Side-chain replacements in an antibody Fv directed at an isomerase

The target is 5-carboxymethyl-2-hydroxymuconate isomerase from Paraglaciecola.

Target sequence: MPHCIIEYSKTLENKLSIKELVSLVHGSVFASELFDESSIKTRAIEFTHYQTGLSDSPFIHITLKILQGRDHQQKKDLTKLVSDKVSEFLQPPVSLTIEVVDIEKVSYKKRVIE

Starting Fv, with VH and VL each numbered sequentially: VH: QVQLVQSGAEVKKPGASVKVSCKASGYNFKYYDLNWVRQAPGQGLEWMGWIYAFLGKTNYAQKVQGRVTMTADTSTSTAYMDLRSLRSDDTAVYYCARSRVFINGVYIRGLNVWGQGTTVTVSS VL: DIVMTQTPLSLSVTPGQPASISCKSSQSLVDSDGDTYFYWYLQKPGQPPQLLIYEVSKRASGVPDRFSGSGSGTDFTLKISRVEAEDVGIYYCMQNLQLPYTFGQGTKVEIK

Here is the predicted structure of the unmutated complex.
């Protein structure tokens, strides 16, 4: 049920492993103790065309889509943990941003097809 | 019942190496940072570095860079700190400690659970 | 490296009396979101350090309310409203805003 979406500047592929970034975000979200690991889905998509402020520094933006019902402190702590873990692996310059987005419970469906 | 249990005391000669183990239980070892901190006799605490077990990524304090290797075995939930080319001023109690964890639903970024310590004595 | 400076380095206290320990950092410990990465630890005789206070003023689980932390930016204080025999040990401040993580020199608290 958590959907963790990493949007990033393609030029970062020369400086870091995107596979490791995906794993790091995935493990960090699990470490929040808010979710079963089997429910976490983490992925990344690159952007080749972007502009960031005055310097065009590369970016990483992480959207954590979670079922509604967590309070503000839980959401703040979740973003803080993910930020702490990810930032340790980054070489400057890079803009790192993280947000939580509620998934509306009544319009969300999950099925595992085996 | 989160626990970090360390290996026993070691006596070494200058120039030797020591490998201290830290076995974790009560949490999912691979998704958390494990830090090593040492304390020379009668001295304060000195952070040596950390390892993120899942990726094998490390960060070492400058003072021990080049002499230390931190590793982790996720199958046994055990971290290791290997310090080489020992000197008499490496005599210390070595602690493992985890950080960046949730405790009772509260995110605590600091060093929150510590091992019992491992005394390493370097003498001729 | 961020230097953490504690005062006093030793403190002898009559049981039931207050104690106060100061810690100064060489630079602000506040991040871009306004959070302050400052901690107090107690190392009782023969034991590993244990977390007392996180984020300046928040007591760790199981820490008595006679312990309080305060401060901002670069200046921090730990107060013990009534010192008890079990409070004996060495108190350390610590920062983890940035690597390397650094500790103060320690303040030894004794009962006289």
């Amino acid at each position: 049920m958590p959907h963790c979406i990493i949007e990033y500047s393609k030029t970062l592929e020369n400086k870091l492993s995107i596979k490791e970034l995906v794993s790091l975000v995935h493990g960090s979200v699990f470490a929040s103790e808010l979710f079963d690991e089997s429910s976490i889905k983490t992925r990344a998509i690159e952007f080749t065309h972007y502009q960031t402020g005055l310097s065009d520094s590369p970016f990483i933006h992480i959207t954590l889509k979670i079922l509604q019902g967590r309070d503000h402190q839980q959401k703040k702590d979740l973003t803080k943990l993910v930020s702490d873990k990810v930032s340790e692996f980054l070489q400057p310059p890079v803009s790192l941003t993280i947000e939580v987005v509620d998934i509306e419970k009544v319009s969300y469906k999950k099925r595992v097809i085996e | 019942q989160v626990q970090l249990v360390q290996s026993g005391a070691e006596v070494k000669k200058p120039g030797a190496s020591v490998k201290v183990s830290c076995k974790a239980s009560g949490y999912n070892f691979k998704y958390y940072d494990l830090n090593w901190v040492r304390q020379a006799p009668g001295q304060g605490l000195e952070w040596m570095g950390w390892i993120y077990a899942f990726l094998g990524k490390t960060n070492y304090a400058q003072k021990v860079q080049g002499r230390v290797t931190m590793t982790a075995d996720t199958s046994t939930s055990t971290a290791y700190m290997d310090l080489r080319s020992l000197r008499s001023d490496d005599t210390a109690v070595y602690y493992c400690a985890r950080s960046r964890v949730f405790i009772n639903g509260v995110y605590i970024r600091g060093l929150n659970v510590w091992g019992q310590g491992t005394t390493v004595t370097v003498s001729s | 490296d961020i230097v953490m400076t504690q005062t006093p380095l030793s403190l002898s206290v009559t049981p039931g009396q207050p104690a106060s320990i100061s810690c100064k950092s060489s630079q602000s410990l506040v991040d871009s979101d306004g959070d302050t990465y400052f901690y107090w630890y107690l190392q009782k005789p023969g034991q590993p350090p244990q977390l007392l206070i996180y984020e300046v003023s928040k007591r760790a689980s199981g820490v008595p309310d006679r312990f309080s932390g305060s401060g901002s930016g670069t200046d921090f204080t730990l107060k013990i409203s009534r010192v008890e025999a079990e409070d004996v040990g060495i108190y350390y401040c610590m920062q983890n805003l940035q690597l390397p993580y650094t500790f103060g020199q320690g303040t030894k608290v004794e009962i006289k």

Nothing here is measured by experiment; all structures and binding effects are computational predictions.

With VH F102P, VL D35L and VL L99M, the first variant is predicted to bind far more loosely than the starting design, which remains the incumbent, or best design so far. Originally, VH Phe102 rests against the target's Ser32, Glu33, Asp77 and Leu81, VL Asp35 forms salt bridges with its Lys76 and Lys80, and VL Leu99 grazes its Glu88. Proline may distort CDR-H3, and leucine cannot pair with lysine, but the variant yields no reliable pose in which to examine either idea.

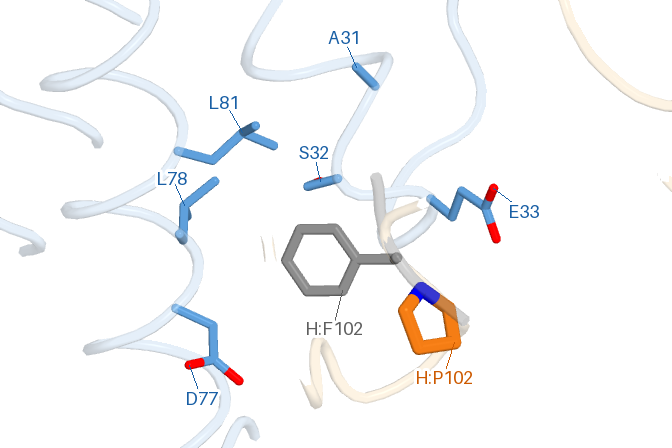
VH F102P near target Ser32, Glu33, Asp77 and Leu81, with the old side chain gray, the new one orange and target residues blue. Only one of the repeated predictions is pictured each time, with dashes for its possible hydrogen bonds; the text counts only contacts that most of the models share.

Consider VH Y32H with VH D33N, both in CDR-H1. Predicted affinity rises, and this variant becomes the incumbent. VH Tyr32 gives up a hydrogen bond to the backbone of target Ala31, and VH Asp33 a salt bridge to target Lys85; their successors touch the target only lightly. Elsewhere, VH Trp50 gains a hydrogen bond to target Glu88, and VH Arg100 a salt bridge to target Asp84. A neutral residue at VH position 33 may sit more comfortably near Glu88, although the local contacts do not explain the gain.

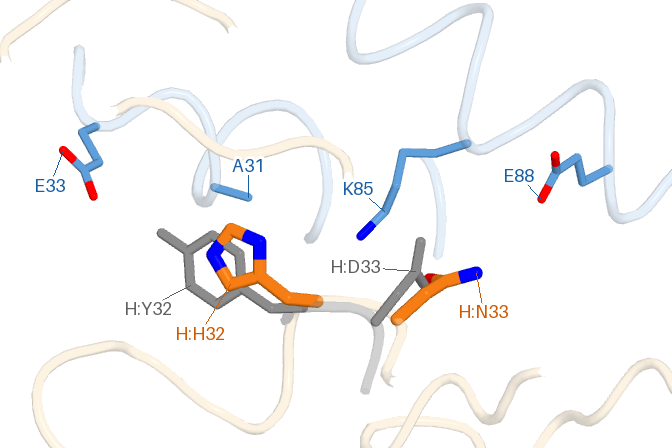
VH Y32H and D33N with target Ala31, Glu33, Lys85 and Glu88.

The predicted effect of VL L99V and Y101K on binding is a large reduction. In the incumbent, both CDR-L3 residues lie against target Glu88, and VL Tyr101 also hydrogen-bonds to it. Neither replacement keeps a steady contact. Lysine might seem a natural partner for glutamate, but a complementary charge does not guarantee a salt bridge.

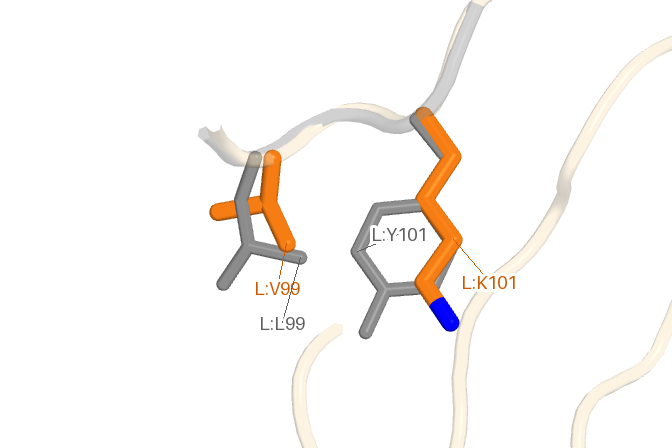
VL L99V and Y101K, with the old binder laid onto the new pose and no target residue near enough to draw.

Against the target, the variant carrying VH N28T and F102M is predicted to outperform the incumbent, and it takes its place. VH Thr28 packs against target Phe30, which the asparagine only brushed, perhaps because threonine offers the ring a methyl group. VH Met102 keeps the contact with target Ser32 but drops that with Asp77. Meanwhile VH Asn33 gains a hydrogen bond to target Lys85, and VH Tyr107 settles against target Asp84. Neither replacement can be credited alone.

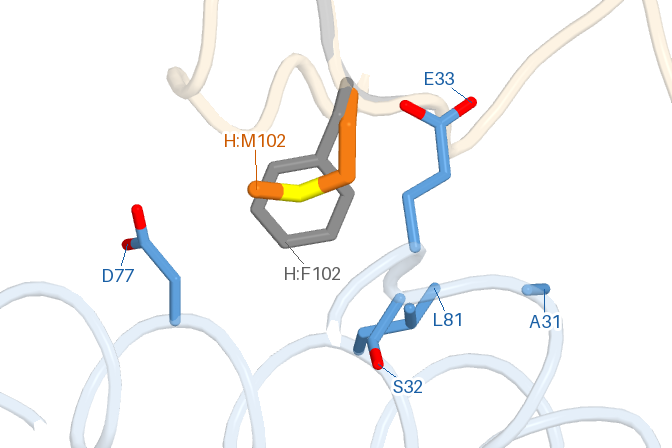
VH F102M with target Ser32, Glu33, Asp77 and Leu81.

With VH Y107F, VL D35S and VL N96S, the Fv is predicted to bind much more loosely than the incumbent. VH Tyr107, in CDR-H3, lies along a target helix, covering Asp77, Lys80, Leu81 and Asp84 and hydrogen-bonding to the last. Phenylalanine, lacking the hydroxyl, loses Asp84 but keeps the others. VL Ser35 reduces the salt bridge with target Lys80 to a hydrogen bond, and VL Ser96 loses a faint contact with target Glu88. Weaker polar pairing along this helix is a plausible cause.

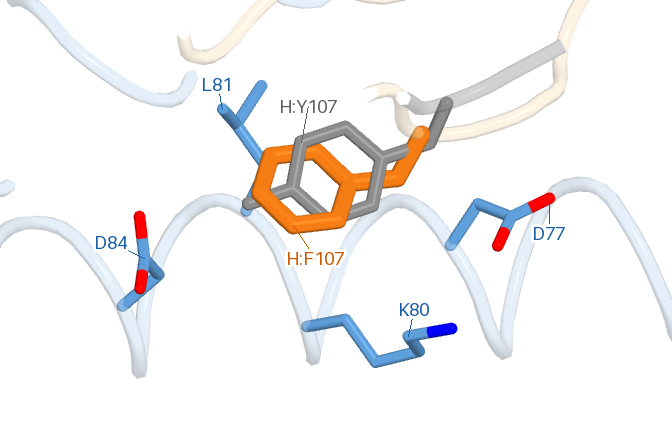
VH Y107F with target Asp77, Lys80, Leu81 and Asp84.

Consider next VH Y31H, L55G and Y107R. Predicted affinity falls steeply, and no dependable pose emerges. In the incumbent, VH Tyr31 covers the target's Gly27, Phe30 and Glu37, hydrogen-bonding to Glu37 and, through a backbone contact, to Lys85. Histidine has a shorter reach. Glycine removes the side chain with which VH Leu55 meets target Glu20, while arginine at VH position 107 brings positive charge toward target Lys80 as well as the aspartates. Any of these could contribute.

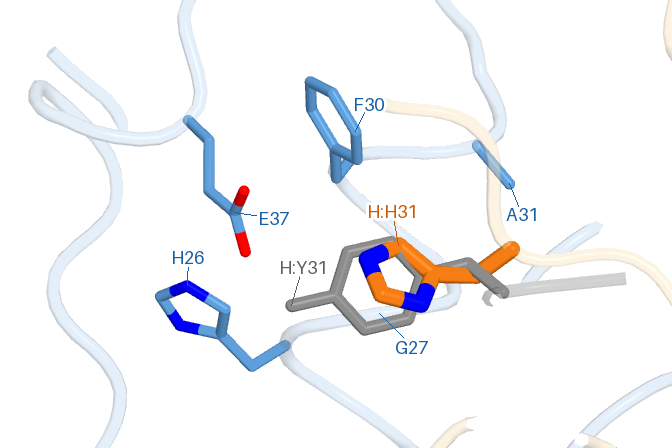
VH Y31H with target Gly27, Phe30 and Glu37.

The effect of VH W50T and Y107S, judged against the incumbent, is a large reduction in computed binding. VH Trp50, in CDR-H2, packs against target Glu88 and Phe89 and hydrogen-bonds to the glutamate; threonine hardly reaches Glu88. VH Ser107 retains only target Asp77. Both small residues carry hydroxyls, but these apparently cannot substitute for the reach and surface of the rings.

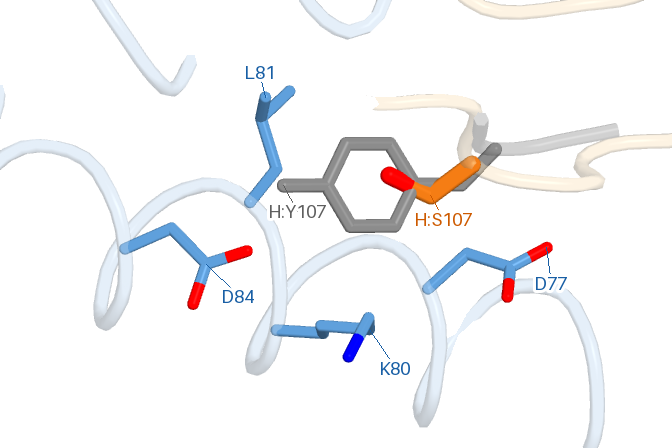
VH Y107S with target Asp77, Lys80, Leu81 and Asp84.

The variant combining VH Y107F with VL Y101F is predicted to perform worse than the incumbent. Each replacement deletes just a hydroxyl. VH Phe107 again loses target Asp84, and VL Phe101 loses steady contact with target Glu88. This suggests that at least one of these hydrogen bonds matters. The decline is milder than when Y107F accompanied VL D35S and N96S, so those replacements probably added to the earlier loss.

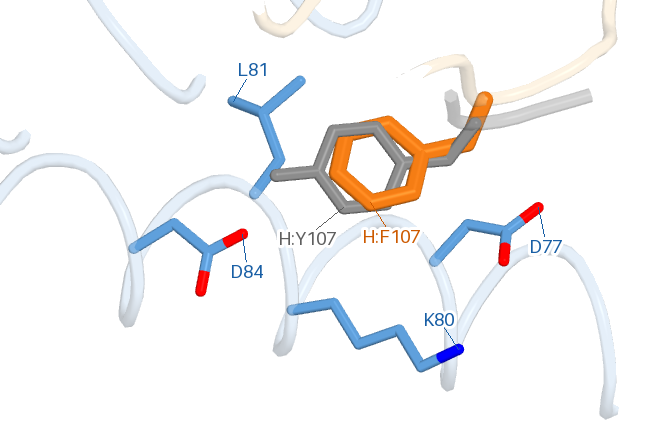
VH Y107F beside target Asp77, Lys80, Leu81 and Asp84.

With VL Y37N, L99K and Y101N, the Fv is predicted to bind about as tightly as the incumbent, which is retained. The asparagines forfeit the tyrosines' hydrogen bonds, from VL position 37 to target Asp84 and from VL position 101 to target Glu88. However, VL Lys99 forms a salt bridge with Glu88, and VL Asp31 and Asp33 now pair with target Lys80. These gains may offset the losses, so VL Tyr101 appears dispensable in some settings.

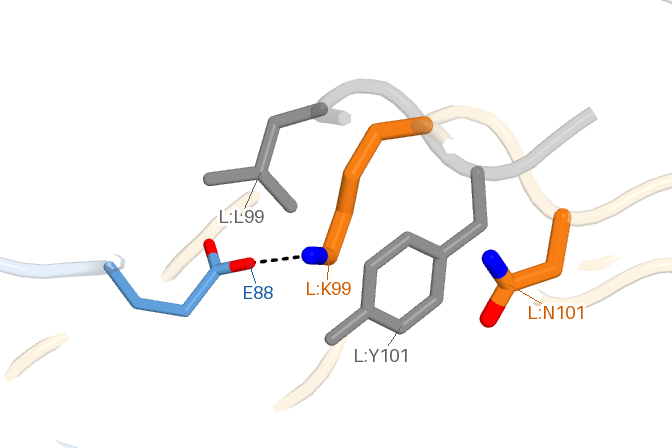
VL L99K and Y101N with target Glu88.

Consider VH Y31D, VH R100Q and VL D35N. Predicted affinity drops far below that of the incumbent, and the model cannot place the Fv with confidence. Aspartate removes the ring of VH Tyr31 and would bring negative charge toward target Glu37. The other replacements neutralize the salt-bridge partners of target Glu88 and Lys80, respectively. All are chemically unfavorable on their face, but their shares cannot be separated.

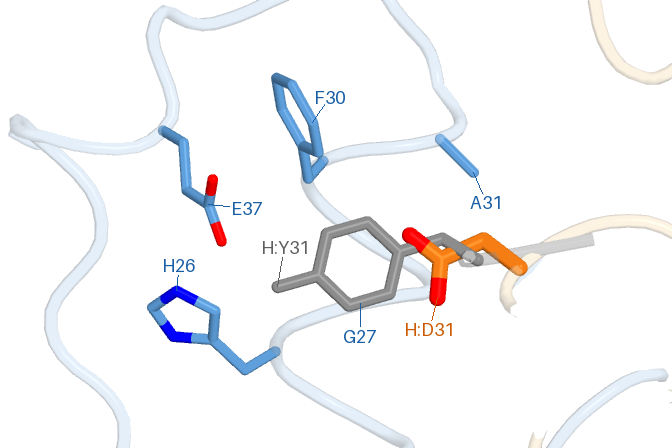
VH Y31D with target Gly27, Phe30 and Glu37.

The predicted effect of VH T28N, H32Y and N33D, which restore the original CDR-H1, is a reduction in binding. VH Asn28 still meets target Phe30, VH Tyr32 hydrogen-bonds to target Ala31 and Glu33, and VH Asp33 recovers its salt bridge with target Lys85. Yet VH Trp50 loses its hydrogen bond to target Glu88 and its packing against Phe89, and VH Arg100 approaches the like-charged Lys85. Attractive local bonds may thus come at a cost elsewhere in the interface.

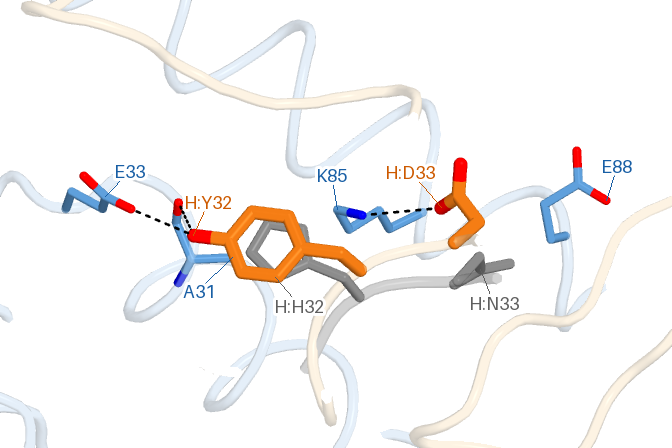
VH H32Y and N33D with target Ala31, Glu33, Lys85 and Glu88.

Against the target, the VH F54L and R100G variant is predicted to perform on par with the incumbent, and is not carried forward. At VH position 54, either residue merely skims target Ser23. Glycine abandons the packing of VH Arg100 against target Asp84 and Glu88, along with its salt bridge to the latter. New links from VH Asn33 to Glu88 and from VL Glu55 to target Lys80 may compensate, although VL Asp35 loses that lysine. The arginine seems less essential than its contacts suggest, which cautions against blaming R100Q for the earlier decline.

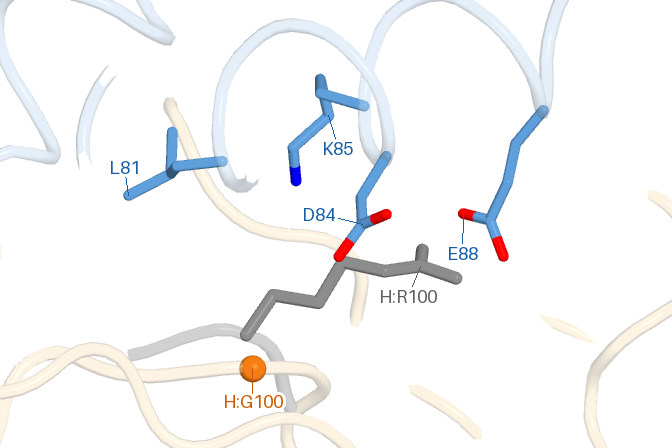
VH R100G with target Leu81, Asp84, Lys85 and Glu88.

With VH K57E and Y107M, the Fv is predicted to bind far more loosely, and its pose is uncertain. In the incumbent, VH Lys57 forms a salt bridge with target Glu20 and lies against target Phe89. Reversing its charge would be expected to repel Glu20, while methionine offers neither the ring nor the hydroxyl of VH Tyr107.

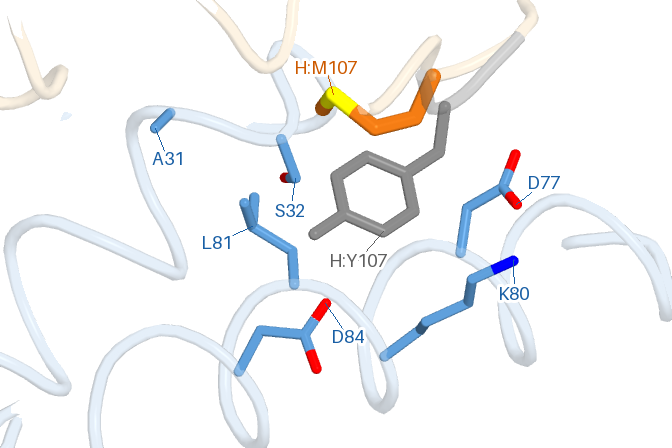
VH Y107M with target Asp77, Lys80, Leu81 and Asp84.

Consider VH V101A, VL F38L and VL L99E. Predicted affinity is raised, and this variant becomes the incumbent. The first two positions make no steady target contact before or after replacement. VL Glu99 exchanges leucine's packing for a like-charge approach to target Glu88, which would ordinarily be unfavorable. However, VH Arg100 gains backbone hydrogen bonds with target Asp84 and Lys85, and VH Arg109 no longer crowds the like-charged target Lys80. The smaller side chains may let CDR-H3 settle differently, but the contacts at the replaced positions do not explain the improvement.

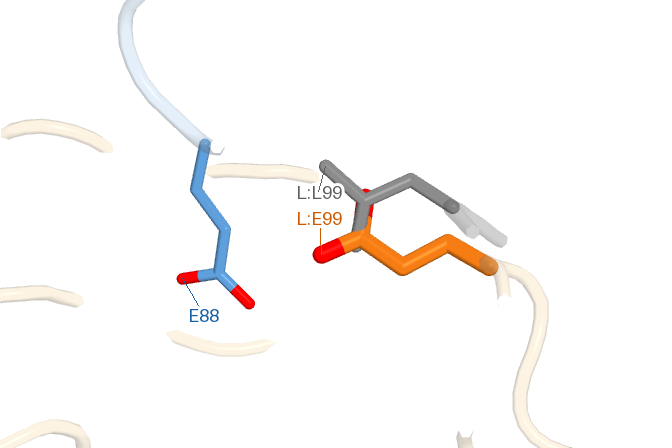
VL L99E with target Glu88.

This last variant is the best overall, with a confidently modelled interface and much better predicted binding than the start. It carries VH N28T, Y32H, D33N, V101A and F102M, and VL F38L and L99E.

Final Fv: VH: QVQLVQSGAEVKKPGASVKVSCKASGYTFKYHNLNWVRQAPGQGLEWMGWIYAFLGKTNYAQKVQGRVTMTADTSTSTAYMDLRSLRSDDTAVYYCARSRAMINGVYIRGLNVWGQGTTVTVSS VL: DIVMTQTPLSLSVTPGQPASISCKSSQSLVDSDGDTYLYWYLQKPGQPPQLLIYEVSKRASGVPDRFSGSGSGTDFTLKISRVEAEDVGIYYCMQNLQEPYTFGQGTKVEIK

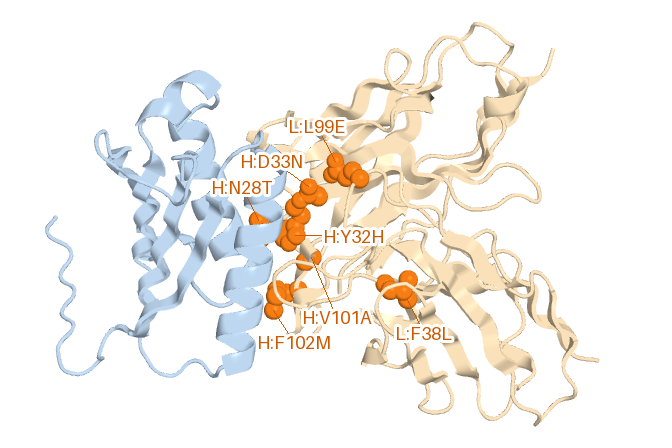
The final complex, with the target pale blue, the Fv pale orange and side chains that differ from the start as orange spheres.

For this largely helical site, the predictions favor aromatic side chains that combine broad packing with a hydrogen-bonding group. These are VH Tyr107 along target Asp77 to Asp84, VH Tyr31 over target Gly27, Phe30 and Glu37, and VH Trp50 against target Glu88 and Phe89. Every variant replacing one of them is predicted to bind less well, though always with other replacements present. VH Tyr52, never varied, adds packing against target Leu24 and Phe89.

Around these rings, the predictions favor complementary charges: VH Lys57 for target Glu20, VH Arg109 for target Asp84, and VL Asp35 and Glu55 for target Lys80. They prefer Thr28, His32 and Asn33 as a set in VH, and accommodate methionine at VH position 102. VH Arg100 and VL Tyr101 contribute contacts but can be replaced in some combinations, and the acid at VL position 99 is best regarded as tolerated. The changes to avoid, on these predictions, are shrinking the central rings, removing the hydroxyl of VH Tyr107, reversing the charge facing target Glu20, and leaving target Lys80 without an acidic partner.